HypA is a bacterial maturation factor that helps deliver nickel to hydrogenases. The site studied here consisted of one face of a helix and the strands beside it, and the binder was a nanobody (VHH).

Target sequence: MHEVHIVRELVSKIDREAAAQGARRVTRVHLKFNPLTSHDGEHVQFCFDIVKGESRLLKEAALALTEIPPLVRCRKCGHEFKAHELPDICPQCDSVDLQPVHSTDMTVEGFDIEQ

Starting nanobody sequence: QVQLVESGGGLVQAGGSLRLSCAVSGRTSSINAVGWFRQAPGKEREFVATISRLGVFELYADSVKGRFTISRDTAKNMVFLQMNSLKIEDTALYYCAVSQGRRYNWFDQQGTMSYWGQGTQVTVSS

Backbone model:
């Protein structure tokens, strides 16, 4: 599963950073995700809850998810803008013919630790 | 508690490169990320880039992705911003800032930074 692999890599990276900061545990992870991919917030939450048990530092962490507006390009006029959902409307020409651009699935925005 | 000194700013032609440095001193044991922000005249200060303590996370503003690279020299407590393919709109006062305490890095949140440098001016001419 694509999401499980991404989440596992993020948990591993957070574990390394938290350990280097002397953390006793990670209490919260803040992720941004792109809602226009095949991911949805409930699936991301589910994957995190399973995968976090593989990390001593993250096993009790909560997940805070934030949707980000993805970058899209209007196929009619070429205008690039941040869309909140698909379908959305091009602010330049009112076309609904939009294509996602530069999609990033998930990004760690930050995490909270307990020392 | 923590002091930040930026250097490396200057005047450069569009398309050119500059490398900014931030020397971090003082109580560095609780620093969890170092970031760069910039402020053009008449505009709000905006996020540019940040790097985590181990360098495992690097975050960039969309406007600089592919052109700017943040890096660090942990032994020297130095953080660098390599700026390539500079544009006139990159002209700004560039600040180094650190986040401290329990939270690592919020690239859109200037208010979460604990200490700020005085800034170094970057001016890009045509």
């Amino acid at each position: 599963m694509h999401e499980v692999h991404i989440v596992r890599e993020l948990v591993s990276k957070i574990d390394r950073e938290a350990a280097a900061q002397g953390a006793r545990r990670v209490t919260r992870v803040h992720l941004k995700f792109n809602p226009l991919t095949s991911h949805d917030g409930e699936h991301v939450q589910f994957c995190f809850d399973i995968v976090k048990g593989e990390s001593r530092l993250l096993k009790e962490a909560a997940l805070a998810l934030t949707e980000i507006p993805p970058l899209v390009r209007c196929r009619k006029c070429g205008h690039e803008f941040k869309a909140h959902e698909l379908p959305d409307i091009c602010p330049q020409c009112d076309s609904v013919d939009l294509q996602p651009v530069h999609s990033t699935d998930m990004t760690v925005e930050g995490f909270d630790i307990e020392q | 508690q923590v002091q930040l000194v930026e250097s490396g700013g200057g005047l450069v032609q569009a398309g050119g490169s500059l490398r900014l440095s931030c020397a971090v001193s003082g109580r560095t044991s609780s620093i969890n990320a170092v970031g760069w922000f910039r402020q053009a005249p008449g505009k709000e200060r905006e996020f540019v880039a940040t790097i985590s303590r181990l360098g495992v996370f690097e975050l960039y503003a969309d406007s600089v992705k592919g052109r700017f690279t943040i890096s660090r020299d942990t032994a020297k407590n130095m953080v660098f911003l390599q700026m390539n393919s500079l544009k006139i709109e990159d002209t700004a006062l560039y600040y180094c800032a650190v986040s401290q305490g329990r939270r690592y890095n919020w690239f859109d949140q200037q208010g979460t930074m604990s200490y700020w440098g005085q800034g170094t001016q970057v001016t890009v001419s045509s």

Residues are numbered sequentially along each chain, not by an antibody scheme. All structures and outcomes were computed by predicting and comparing complexes, and none was measured.

At the start, the binder's CDR2 loop surrounded target E17 on the helix, with hydrogen bonds from the side chain of S52 and the backbones of R53, L54 and V56. In CDR1, N32 rested against target Q21. CDR3 reached the strands, where Y104 met target F111 and W106 met target H30 and E109. Each trial was compared with the working design, the best sequence up to that point.

The first trial combined S52→A and G55→R, and this form of the binder was predicted to grip the target far less tightly. Alanine removed the hydroxyl that had bonded to target E17, while arginine added bulk where glycine had only grazed that residue. Either could have disturbed the loop, but no reliable binding arrangement emerged to show how.

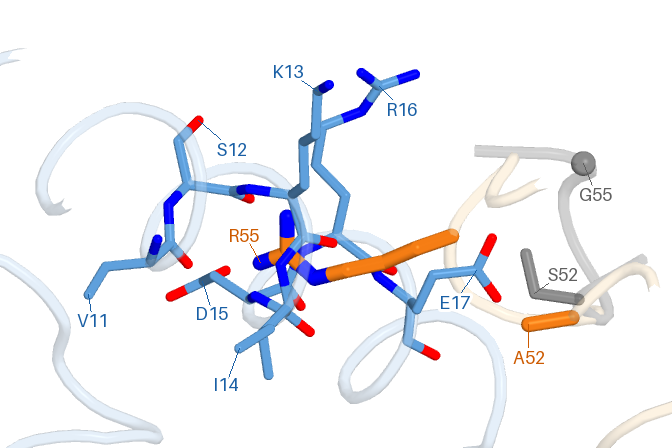
S52→A and G55→R, overlaid on the earlier pose near target K13, R16 and E17, with old side chains gray, new ones orange and target residues blue. Throughout, dashed lines are the polar contacts of just the one model drawn; the text goes by what most predictions agree on, which may be fewer bonds.

With L54→G and F57→L, the variant's modelled grip was looser than before. Glycine kept the backbone hydrogen bond to target E17 but gave up leucine's packing against target R16, E17 and A20. Binder L57 lost target K13 and I14 and gained F111. Less nonpolar cover on the helix plausibly explained the decline.

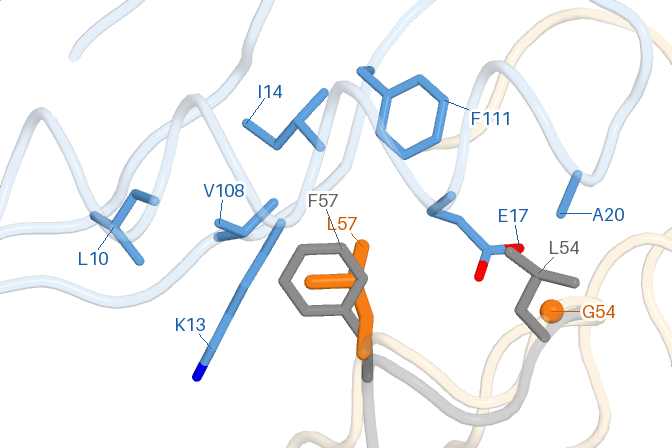
L54→G and F57→L among target K13, I14, E17, A20, V108 and F111.

Together, L54→Y and D108→W were predicted to disfavor complex formation. Tyrosine exchanged target R16 for Q21, and tryptophan removed a negative charge near target E109 but made almost no contact. Neither that relief nor a new hydrogen bond from binder Y104 to target Q21 was enough, perhaps because tyrosine fitted the helix less well than leucine.

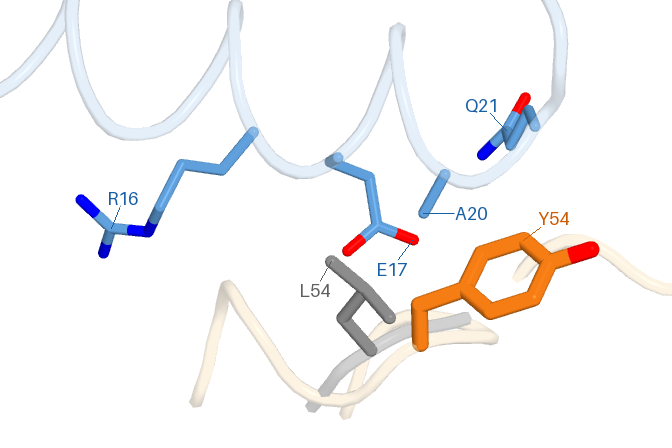
L54→Y beside target R16, E17, A20 and Q21.

The form carrying R53→I and V56→N was expected to grip about as tightly as the working design. Asparagine added hydrogen bonds to target R16 and E17. However, binder position 53 lost its backbone bond to E17, and binder S52 no longer packed against that glutamate, so gains and losses may have cancelled. The starting sequence stayed in place.

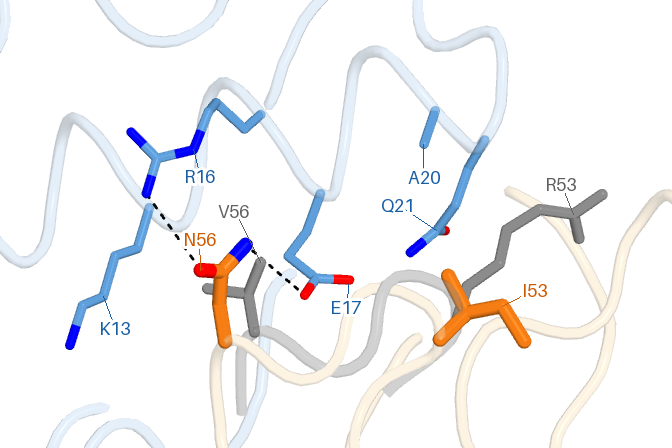
R53→I and V56→N near target K13, R16 and E17.

After L59→K and Y104→R, the predicted grip was tighter than before. Binder L59 had scarcely reached the strand, whereas lysine donated hydrogen bonds to the backbone of target V108 and E109. Arginine traded tyrosine's contact with target F111 for a salt bridge to target D112. Long, positive side chains seemed to suit this acidic stretch, although their separate contributions were unresolved. Both entered the working design.

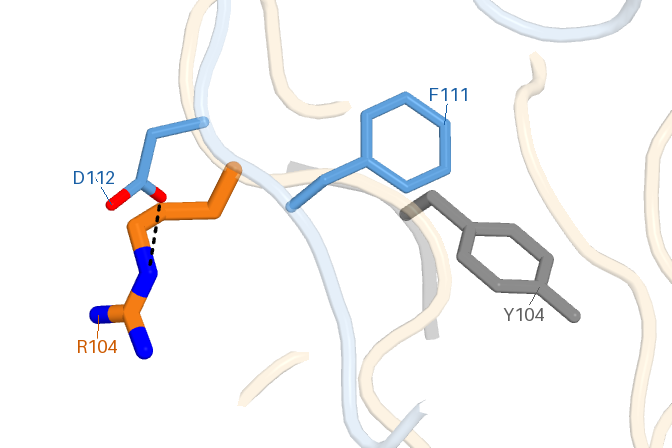
Y104→R near target F111 and D112, with the old binder overlaid on the new pose.

On its own, F57→L favored complex formation in the prediction and was kept. Phenylalanine had touched target K13, I14, E17 and V108, while leucine retained only K13, so the contacts did not explain the gain. The result suggested that L54→G had been the liability in the second trial, though the surrounding sequence had since changed.

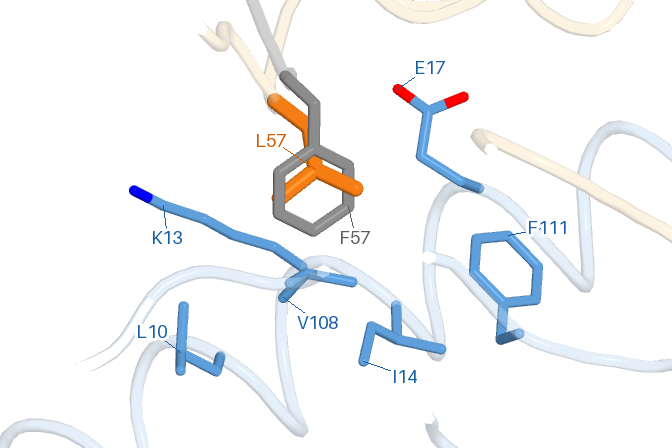
F57→L among target K13, I14, E17 and V108.

The F107→I and D108→P form was predicted to hold the target far less tightly. In the working design, binder F107 lay against target H30, E109, G110 and F111, while binder D108 hardly touched anything. The variant could not be placed with confidence. Losing the broad aromatic ring, restricting the backbone with proline, or both could have unseated CDR3.

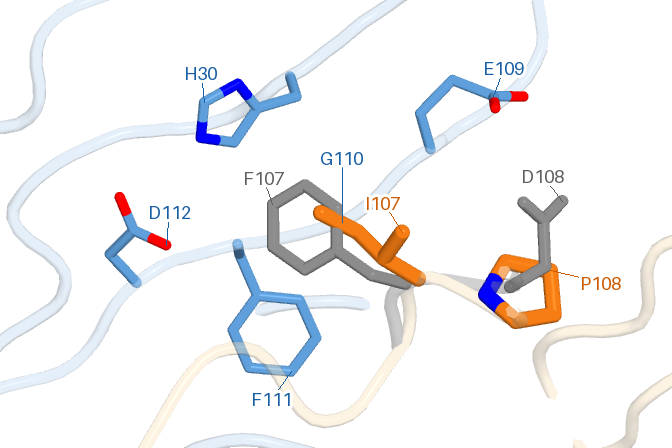
F107→I and D108→P near target H30, E109, G110 and F111.

With N105→L and W106→L, the computed grip was neither clearly tighter nor looser. Binder L105 preserved the backbone pairing with target F111 and added contact with target Q21 and I113. Binder L106 still touched target V108, but lost tryptophan's hydrogen bond to its backbone and the packing against target G110 and F111. CDR1 also lost contacts with Q21, and neither substitution was kept.

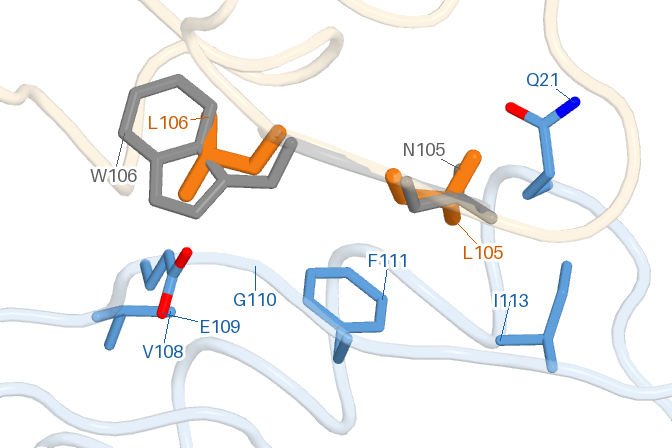
N105→L and W106→L beside target Q21, V108, G110, F111 and I113.

The pair R103→S and D108→E was predicted to strongly disfavor complex formation. Serine maintained the backbone pairing with target I113 but lost arginine's packing and salt bridge with target D112. Glutamate remained at the fringe of the interface, and other contacts shifted in both directions. The missing salt bridge was a plausible cause, though it was not tested alone.

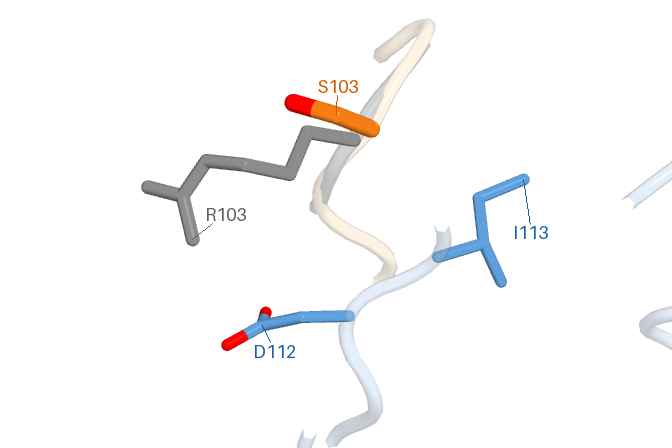
R103→S beside target D112 and I113.

The binder bearing I31→T and L54→D was expected to grip far less tightly. Binder I31 had bonded to target Q21 through its backbone, and L54 had covered target R16, E17 and A20. No dependable pose was found, but aspartate would have replaced that nonpolar cover with a negative charge close to the negative E17.

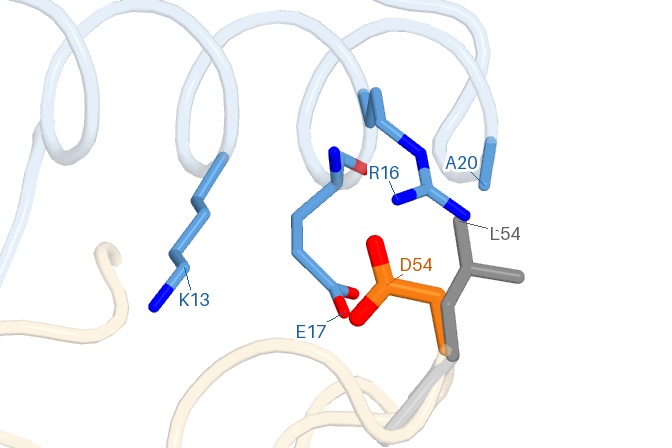
L54→D, overlaid on the earlier pose near target R16, E17 and A20.

For V56→L and R104→G, the modelled grip was about the same as before. Leucine gained contact with target R16 and a backbone bond to target E17, while glycine gave up the salt bridge to target D112. Binder K59 formed a salt bridge with target E109, but several hydrogen bonds disappeared elsewhere. The exchange appeared roughly even, and the pair was not retained.

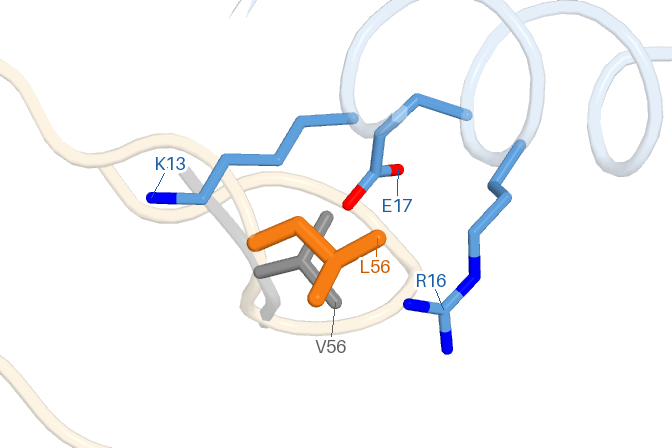
V56→L beside target K13, R16 and E17.

Introducing S52→Y and V56→Y heavily disfavored the predicted complex. The small serine had bonded to target E17, and valine had rested against target K13 and E17. Aromatic rings probably crowded this close-fitting loop, although the variant gave no trustworthy pose in which to check.

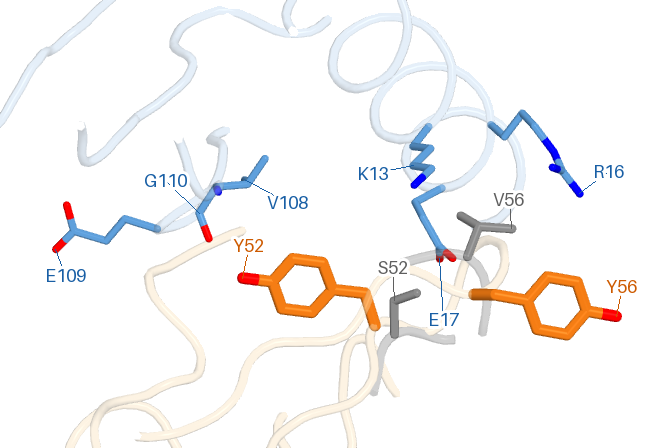
S52→Y and V56→Y, overlaid on the earlier pose near target K13, E17 and V108.

The R53→K and V56→L form was predicted to grip more tightly. Lysine kept the backbone bond to target E17 and added packing against target A20. Leucine again reached target R16 and bonded to E17 through its backbone. Binder L57 gained contact with target V108 as binder K59 lost its bond there. Fuller coverage of the helix may have supplied the benefit, and both substitutions joined the working design.

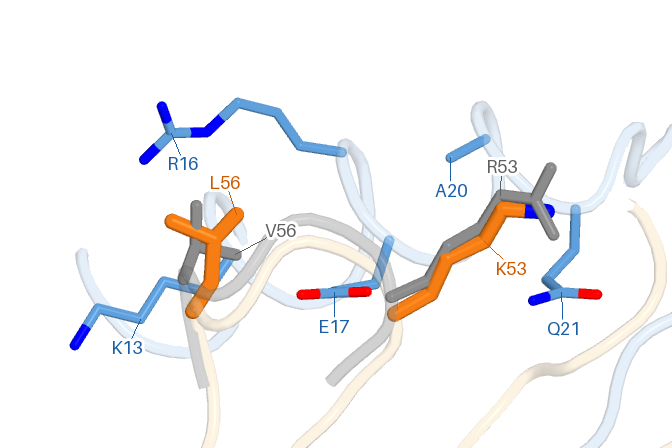
R53→K and V56→L along target K13, R16, E17 and A20.

With S52→H and L54→N, the expected grip was far looser than before. Histidine put a ring where serine's hydroxyl had met target E17, and asparagine put a polar amide where leucine had lain on the helix. The binder's placement became uncertain, so crowding and lost packing remained only possible explanations.

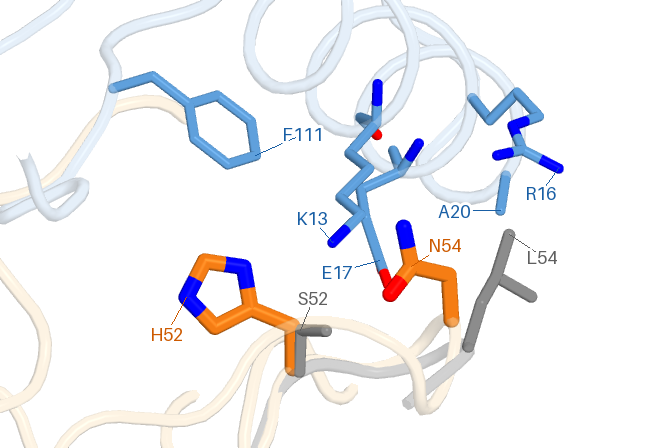
S52→H and L54→N, overlaid on the earlier pose near target R16, E17 and A20.

Combining L54→R with the reversion L56→V was computed to strongly disfavor complex formation. Both leucines had packed against target R16 and E17, and no convincing pose survived their replacement. Valine had been tolerated in earlier designs, so suspicion fell mainly on the arginine, whose charge would have sat near the positive target R16.

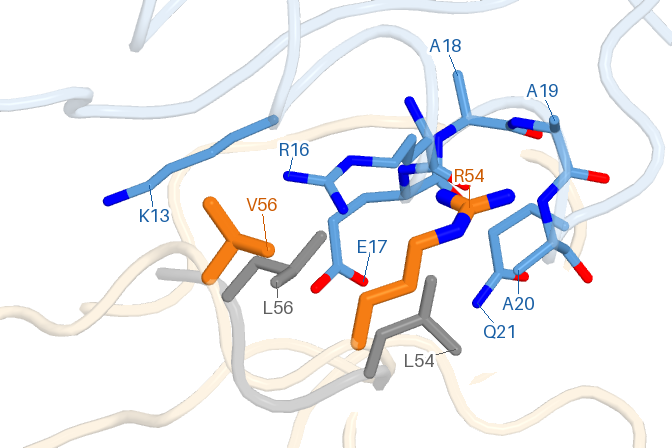
L54→R and L56→V, overlaid on the earlier pose near target K13, R16, E17 and A20.

The form with N32→W and L54→F was predicted to grip far less tightly. Asparagine had touched target Q21, and leucine had fitted against target R16, E17 and A20. The larger rings may not have fitted along the helix, but their contacts could not be modelled reliably.

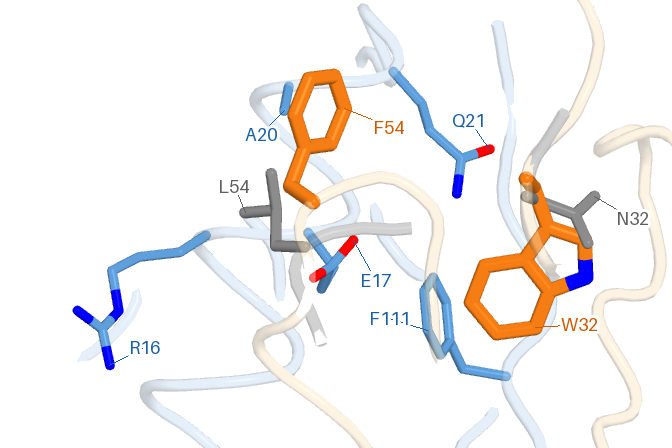
N32→W and L54→F near target R16, E17, A20 and Q21.

The N105→L variant's predicted grip was essentially no tighter or looser than before. Leucine again kept the backbone pairing with target F111 and added packing against target Q21 and I113. The extra contact brought no clear benefit, suggesting that this position worked mainly through its backbone, and asparagine was retained.

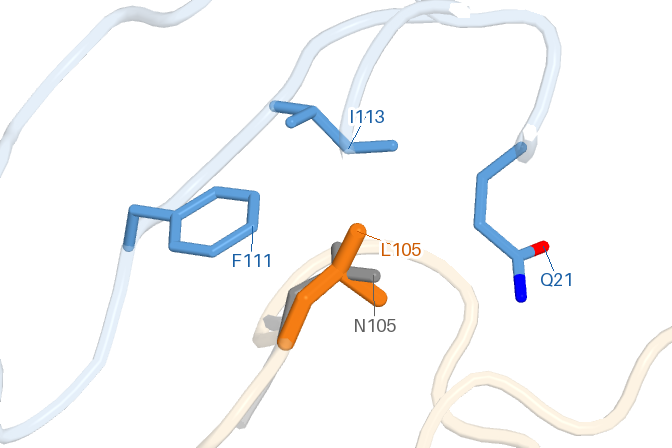
N105→L beside target Q21, F111 and I113.

The best design overall came from the thirteenth trial and carried R53→K, V56→L, F57→L, L59→K and Y104→R. It was predicted to bind far better than the starting nanobody, with a confidently modelled interface.

Final nanobody sequence: QVQLVESGGGLVQAGGSLRLSCAVSGRTSSINAVGWFRQAPGKEREFVATISKLGLLEKYADSVKGRFTISRDTAKNMVFLQMNSLKIEDTALYYCAVSQGRRRNWFDQQGTMSYWGQGTQVTVSS

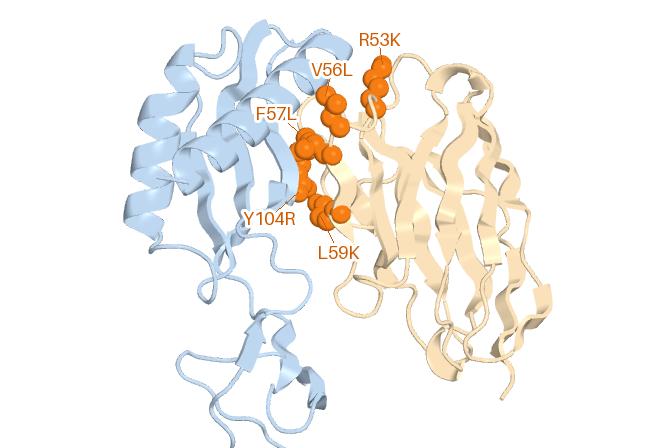
The whole final complex, with the target pale blue, the binder pale orange and the side chains that differ from the start as orange spheres.

On the helix, the predictions favored a CDR2 that enclosed target E17 with backbone hydrogen bonds from positions 53 to 56 and a small hydroxyl side chain at 52. Leucines at binder positions 54, 56 and 57 suited the surface formed by target A20 and the aliphatic stems of K13, R16 and E17, with binder K53 also touching A20. Of the retained substitutions, only F57→L showed its benefit in isolation.

On the strands, the predictions favored positive side chains at binder positions 59, 103 and 104, near acidic target E109 and D112. In the final complex, R103 rather than R104 held the salt bridge to D112. Binder positions 103 and 105 paired with the backbones of target I113 and F111, and either asparagine or leucine served at 105. The binder's aromatic W106 and F107 covered target G110 and F111, although leucine at 106 was tolerated alongside L105. From the framework, D62 formed a salt bridge with target K82, and K65 met target H102.

The predictions argued most consistently against replacing binder L54 or S52, since every variant that did so fared worse, though each also carried a second substitution. With the same caveat, they discouraged removing the binder's R103 charge or F107 ring, adding bulk at its positions 32 or 55, or changing its D108. They favored a close fit around target E17 and complementary charge along the strands, and did not reliably reward extra contacts alone.